# Designing a minibinder against ribosomal RNA large subunit methyltransferase H

The target is ribosomal RNA large subunit methyltransferase H from Bacillota.

Target sequence: MKITIVCAGKIKEKYLRDGIAEYEKRLRPYADLRTIEITEERMKDKPSAAEKTETIRREGERLAAQVPQGAYIIVLDVGGAALSSEELSAKIDHLAVTGESHIVFLIGGPFGLADELRYRADLRLSFSHFTFPHQLIRLFLLEQIYRSFKISRGEPYHL

Starting binder: MSFRERLADAHRREAGEEAYRFFRKFTRNGSLSDEEIERLRRALERRGFTLEIFYLFARIFLLFQ

In silico complex, binder last:
């Protein structure tokens, strides 16, 4: 199975990059994983509502350009479905059995994801109804993907 | 400072000191009582966090030895 994560922005903190790299290494036996980081828009410290909306739109266009046709599209969205680790694992297994060869996860920038991409999604996934630091979202997603494969294969994993 | 320590500091900063005390107990002992879980849930809610996010931090922390 091929998994692509398309996300706005780069991870600035070295320790987060190291953590992400470790998950990518651990995932190699389970999936062909790649990450595409699109350029995020520069933003003032206190952007106006109009500036936030334009940023979301421009980032959305760049994200959309990286989504291959025929991929199963999962967006990370605070308004999305809250799946347990078991439910996410079962979803990934089902996609593999039904012939879906490519899953794409979309992560918007700090101000959110464009509505067009949310409407195109085959699944809208939420980790929480509350916001948390954007740079941690990628790390959390990788942990959830890793746990899903551990569950699928009946392999022991903490927690 | 190691990855684990920086992650724990990020959790402490975001979720607060009370939740951090439970985080340390949970990551060292592997469990919390039902009463402790309820107290943790309330502490997390005051910061806009859920138990699900708390457990994600803990799983990541424990993965990196």
């Amino acid at each position: 199975m091929k998994i692509t994560i398309v996300c706005a922005g780069k991870i600035k903190e070295k320790y987060l990059r190291d953590g992400i790299a470790e998950y990518e290494k651990r995932l190699r036996p389970y999936a062909d994983l790649r990450t595409i980081e699109i350029t995020e828009e520069r933003m003032k410290d206190k952007p106006s509502a109009a500036e936030k909306t334009e940023t979301i739109r421009r980032e959305g266009e760049r994200l959309a350009a990286q989504v291959p046709q025929g991929a199963y599209i999962i967006v990370l969205d605070v308004g999305g479905a809250a799946l347990s680790s078991e439910e996410l694992s079962a979803k990934i297994d089902h996609l593999a059995v039904t012939g879906e060869s490519h899953i794409v996860f979309l992560i918007g920038g700090p101000f959110g994801l464009a509505d067009e991409l949310r409407y195109r999604a085959d699944l809208r996934l939420s980790f929480s109804h509350f916001t948390f630091p954007h740079q941690l979202i990628r790390l959390f997603l990788l942990e959830q993907i890793y746990r899903s494969f551990k569950i699928s294969r009946g392999e022991p994993y903490h927690l | 400072m190691s990855f684990r320590e920086r992650l724990a500091d990020a959790h402490r900063r975001e979720a607060g000191e009370e939740a951090y005390r439970f985080f340390r107990k949970f990551t060292r002992n592997g469990s919390l009582s039902d009463e402790e879980i309820e107290r943790l849930r309330r502490a997390l809610e005051r910061r806009g966090f859920t138990l699900e996010i708390f457990y994600l931090f803990a799983r990541i922390f424990l993965l990196f030895q």

All structures and binding effects described here come from computation, and none has been measured.

## Helix 4 and the C-terminal tail

The first mutant puts A58E+R59L into the binder's helix 4, and the predicted effect is negative. Together these substitutions add an acid and remove a base. Neither the starting design nor the mutant can be placed reliably on the target, so no contacts explain the result. The starting design remains the parent, the best design so far, on which the next mutant is built.

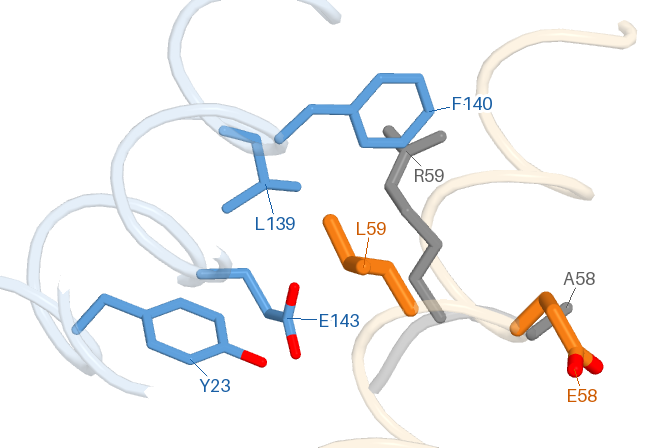
Binder substitutions A58E and R59L near target Y23, L139, F140 and E143, with old side chains in gray, new ones in orange and target residues in blue. Here and below, any dashes link polar atoms that lie close in one sampled model; the text counts only contacts that most of the models share.

L56Q, in the same helix, has a positive predicted effect. The binder now takes up a defined position, with Q56 resting against target F140. Glutamine keeps some aliphatic surface but ends in an amide, which may suit a spot where that ring lies near the target's polar E143 and Q144. This mutant becomes the parent.

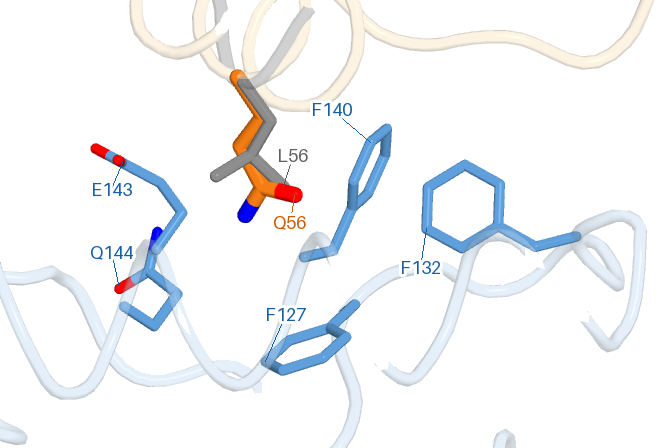
Binder L56Q among target F127, F132, F140, E143 and Q144.

For F64L, in the tail after helix 4, the predicted effect is strongly negative. The parent's F64 lies over G19 and E22 on a target helix, whereas the mutant has no dependable placement. Glycine leaves a shallow opening on a helix surface, and the shorter, branched leucine may not reach far enough to cover it. F64 stays.

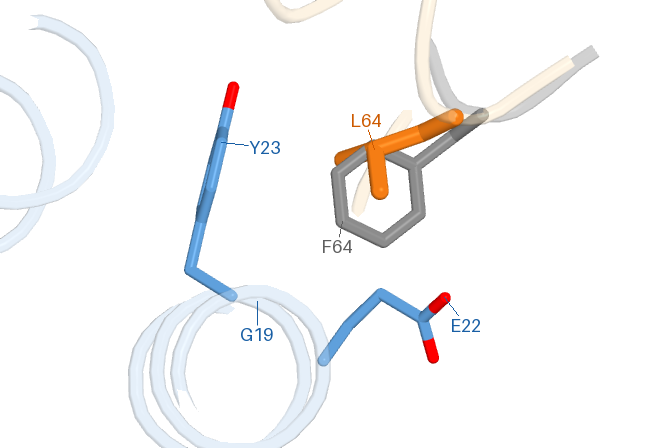
Binder F64L beside target G19, E22 and Y23.

L7P+I53V+F57L+R59K also has a large negative predicted effect and is dropped. In the parent, L7 on helix 1 grazes target Y15 and L139. On helix 4, I53 meets target S128 and F132, F57 covers target L136 and F140, and R59 forms a salt bridge with target E143. The mutant loses its defined binding mode. Proline could disrupt helix 1, and the smaller residues at 53 and 57 could leave gaps, but this combination cannot separate the causes.

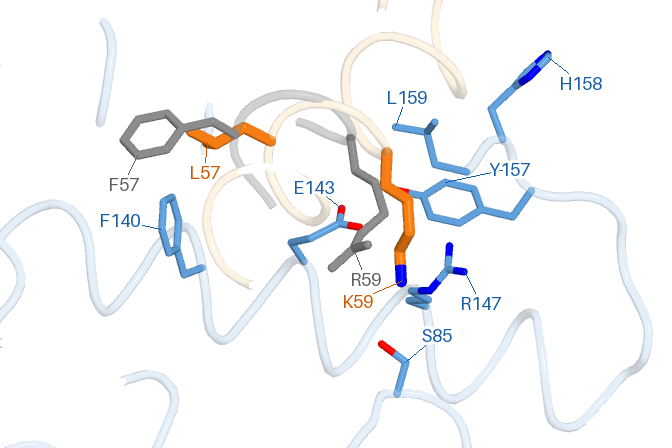
Binder F57L and R59K with target F140, E143, R147, Y157 and L159.

Taken alone, R59K is strongly negative in the prediction. Besides pairing with target E143, R59 lies along target L159 and R147, despite sharing the latter's charge. Lysine keeps the positive charge, yet the complex becomes uncertain, so the site probably needs arginine's reach or its broad, flat guanidinium group. This substitution could by itself account for the previous result. The parent keeps R59.

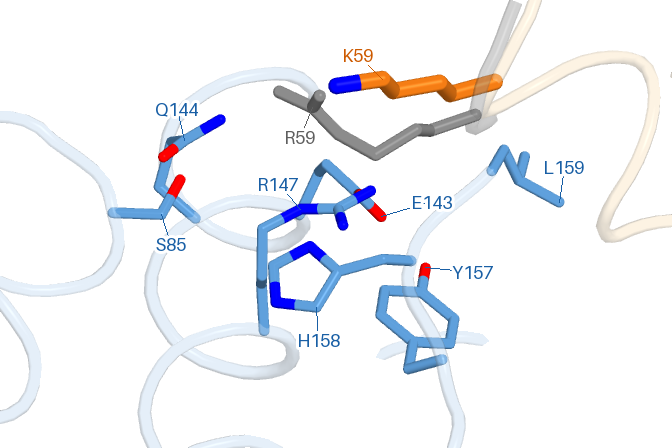
Binder R59K near target E143, Q144, R147, Y157, H158 and L159.

## Helix 1 and the two ends of helix 4

With L7R+F49I+E52D+Q56M, the predicted effect is negative by a wide margin. The parent's L7 brushes target Y15 and L139, its loop residue F49 skims target F130, and E52 on helix 4 just reaches target Q144, while Q56 sits more firmly on target F140. No reliable arrangement emerges for the mutant, which is set aside. Losing the amide at 56 is a plausible cause, given L56Q, but any of the other substitutions could contribute.

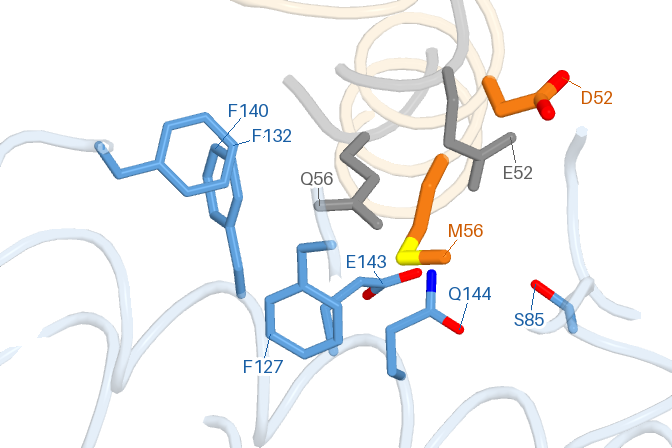
Binder E52D and Q56M with target S85, F127, F140, E143 and Q144.

F3I, near the start of helix 1, gives a large negative predicted effect. F3 nestles among target Y15, G19 and L139, and with isoleucine the binder no longer settles in one place. Both side chains are hydrophobic, so the ring's size and flat face are probably what this patch needs. F3 is retained.

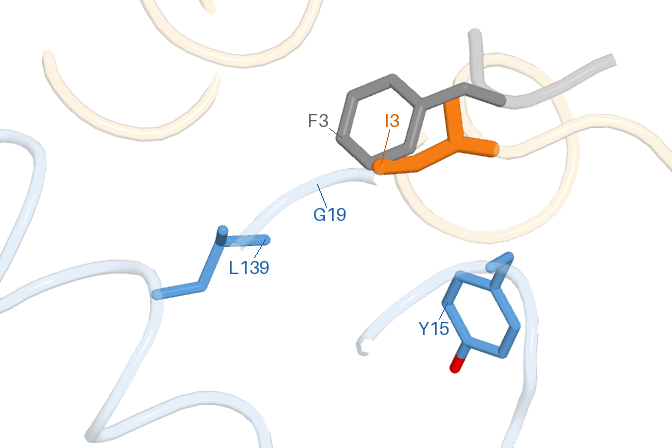
Binder F3I next to target Y15, G19 and L139.

The predicted effect of L63W, at the end of helix 4, is negative. L63 fits against target Y23 and R26, but the mutant's position is too uncertain to assign contacts. An indole may simply be too bulky beside these large side chains. The parent is unchanged.

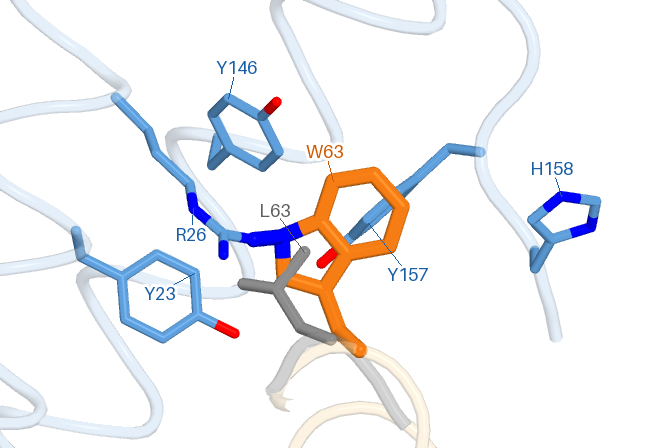
Binder L63W with target Y23, R26, Y146, Y157 and H158.

G48P, in the loop leading into helix 4, comes out with a strongly negative predicted effect and is discarded. G48 makes only glancing contact with target F130, which hardly explains why the mutant has no clear placement. Backbone geometry is a likelier reason, since glycine can adopt turn conformations that proline cannot.

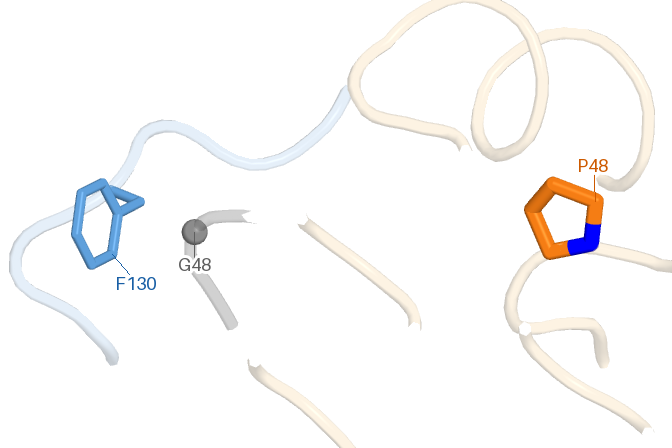
Binder G48P near target F130.

Back on helix 1, R6M has a sharply negative predicted effect. R6 leans on target Y15, and the methionine version yields no trustworthy complex. Methionine keeps a long, flexible chain but lacks the charged tip, which may interact favorably with the tyrosine ring or with nearby target E13. R6 stays.

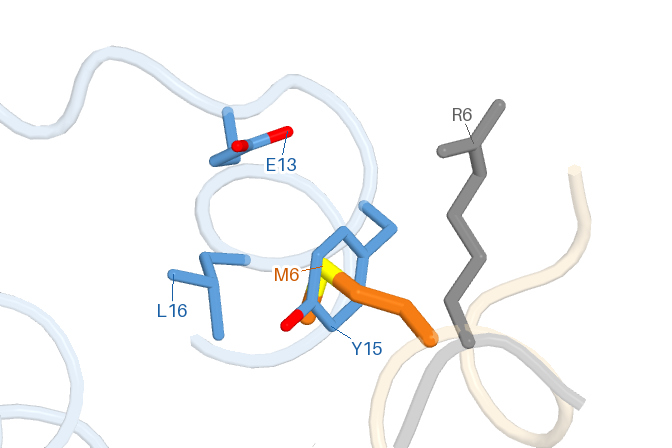
Binder R6M beside target E13, Y15 and L16.

For L62F on helix 4, the predicted effect is again large and negative. L62 touches L159, the target's C-terminal residue, while the mutant cannot be positioned with confidence. A rigid ring might crowd that contact or disturb the binder's own helices, though the contacts do not settle the matter. The parent keeps leucine.

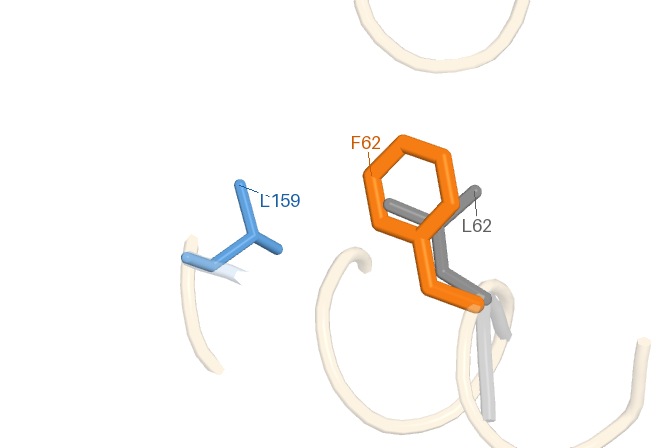
Binder L62F next to target L159.

## Around target P133 and the helix bearing Y23

A10E+E14N+R47H+F64M has a positive predicted effect. On helix 1, A10 only grazes target Y15, whereas the longer E10 lies against target P133 and L136. Position 14 sheds its charge and shifts from target P133 to F132. On helix 3, H47 lightly touches target T131, where R47 has no consistent partner. M64 preserves the contact with target G19 and E22, perhaps because methionine has the reach that leucine lacks.

Elsewhere, binder R6 gains a salt bridge with target E13, and Q56 gains hydrogen bonds to target E143 and the backbone of target F140, while L62 leaves target L159. No single substitution can take the credit, and all four pass into the new parent.

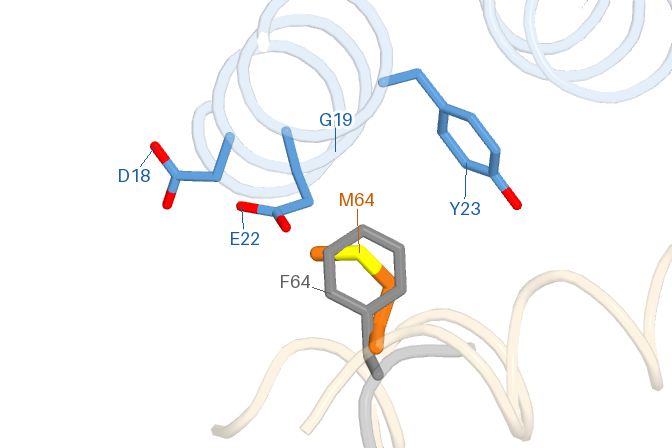
Binder F64M with target D18, G19, E22 and Y23.

Adding L7I+L63V is positive in the prediction too. I7 sits properly against target Y15, where L7 only skims target Y15 and L136. V63 keeps the contacts with target Y23 and R26, adds target E22, and hydrogen-bonds through its backbone to R26. A smaller residue may let this helix end approach more closely, which would fit the L63W result, although neither substitution is tested alone.

Binder F49 and I53 also settle onto target F130, and L62 returns to target L159. Q56 loses its recently gained hydrogen bonds and R59 leaves target H158, so those contacts look dispensable. Both substitutions are carried forward.

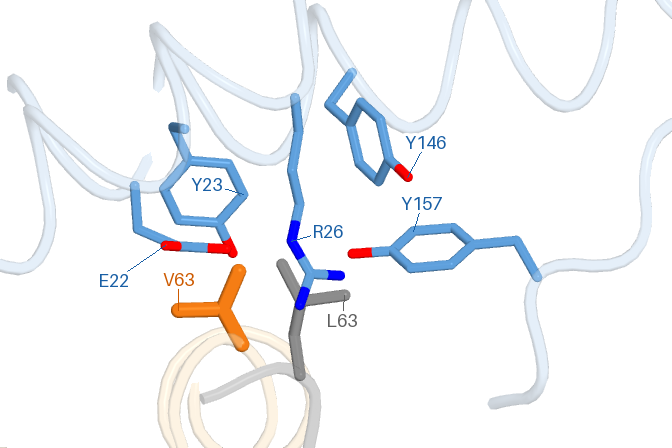
Binder L63V among target E22, Y23, R26, Y146 and Y157.

## The patch around target F132 and F140

F57W, in the middle of helix 4, brings a positive predicted effect and becomes the parent. Both rings rest on target L136 and F140. Meanwhile, F49 and I53 lose their hold on target F130, and I53 also leaves target S128. With no new partner, the contacts do not explain the gain directly, but the larger indole may cover the same hydrophobic surface more fully. That would fit the earlier setback involving the smaller F57L, although R59K confounds that comparison.

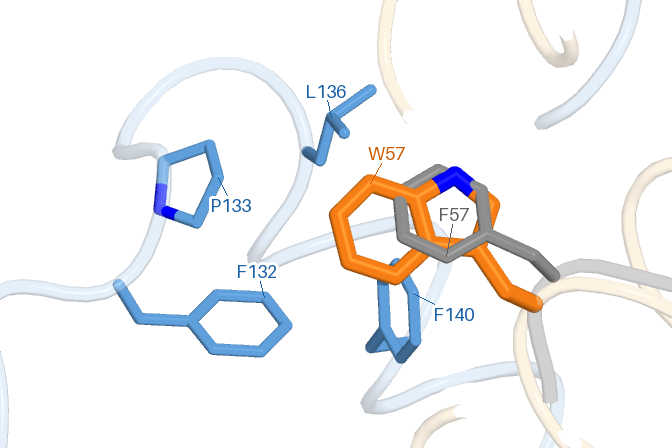
Binder F57W with target F132, P133, L136 and F140.

The predicted effect of N14D is strongly negative. In the current parent, N14 on helix 1 rests against target P133, and aspartate leaves the binding mode unresolved. The two side chains are nearly the same shape, which points to the cost of holding a charge against a nonpolar surface. Earlier parents accommodate glutamate here, possibly because its longer chain carries the charge out toward water. N14 is kept.

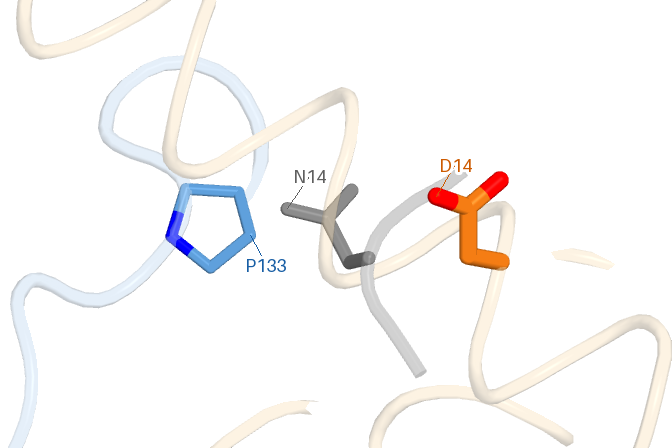
Binder N14D beside target P133.

I60T produces a large negative predicted effect. I60, on helix 4, is tucked among target Y23, L139, F140 and E143, spanning two target helices, and the mutant finds no convincing fit. Threonine is also branched at the beta carbon but is smaller and polar, so it probably underfills the site and buries a hydroxyl. I60 stays.

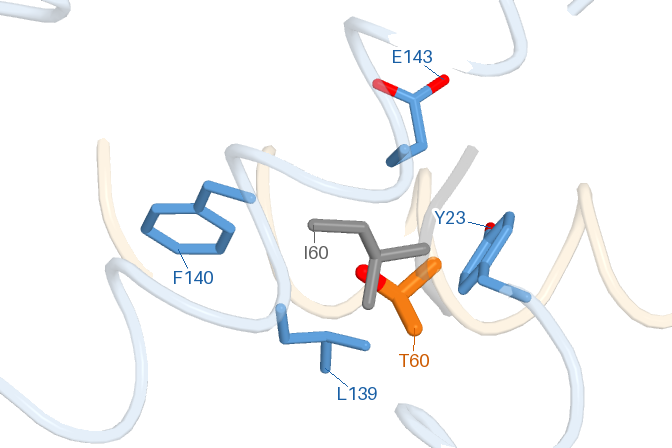
Binder I60T among target Y23, L139, F140 and E143.

With F49K, in the loop before helix 4, the predicted effect is heavily negative, and the parent stands. F49 now lies against target S128 and F132, while the lysine mutant has no well-defined position. A flexible, charged chain is probably a poor replacement for a ring at this aromatic patch. The earlier mutant containing F49I points the same way, without isolating that position.

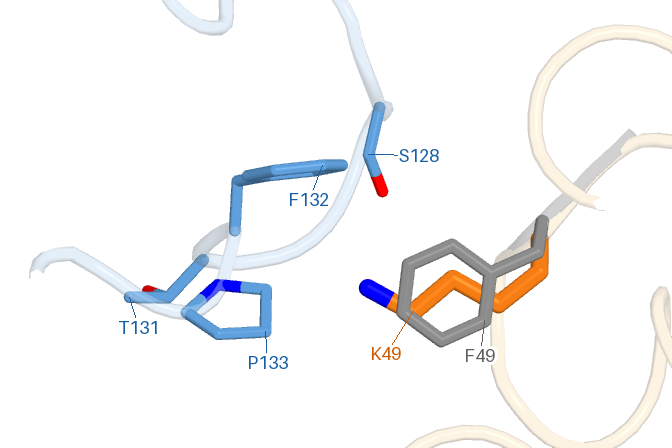
Binder F49K near target S128, T131, F132 and P133.

## The interface as a whole

The best design overall is the starting binder with L7I+A10E+E14N+R47H+L56Q+F57W+L63V+F64M. Relative to the start, the predicted effect is strongly positive, and the interface is modelled with confidence.

Final binder: MSFRERIADEHRRNAGEEAYRFFRKFTRNGSLSDEEIERLRRALERHGFTLEIFYQWARIFLVMQ

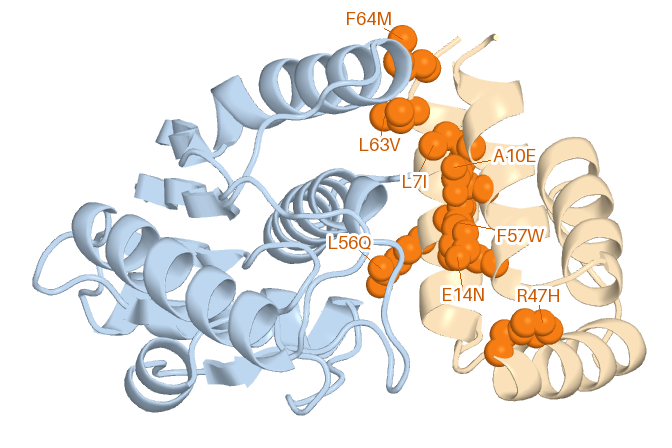
The whole final complex, with the target in pale blue, the binder in pale orange and side chains that differ from the start as orange spheres.

The predictions favor a binder whose helix 4 lays hydrophobic side chains across target L136, L139 and F140, with a large aromatic at 57 and isoleucine at 60. Binder F49 and I53 extend that surface toward target F132. Specific polar residues border it: glutamine at 56, which touches target F140 and in the final model hydrogen-bonds to target Q144, and arginine at 59, paired with target E143. Toward the C-terminus, the favored set is leucine at 62, a compact residue at 63 against target Y23 and R26, and methionine or phenylalanine at 64 near target E22.

On helix 1, the predictions favor F3, R6 and I7 gathered around target Y15, with R6 also pairing with target E13. Further along, E10 hydrogen-bonds to target Q135 and a neutral N14 rests on target P133. Glycine is preferred to proline at 48, where the binder's backbone hydrogen-bonds to target S128. Of the retained substitutions, only L56Q and F57W show a predicted gain in isolation.

The changes to avoid, according to these predictions, are polar or charged replacements at binder positions 49 and 60, aspartate at 14, extra bulk at 62 or 63, proline at 48, and loss of the arginine at 6 or 59. Even swaps within a chemical class, such as R59K, F3I and F64L, carry large predicted costs, so this target appears to select for side-chain shape and reach as well as charge and hydrophobicity.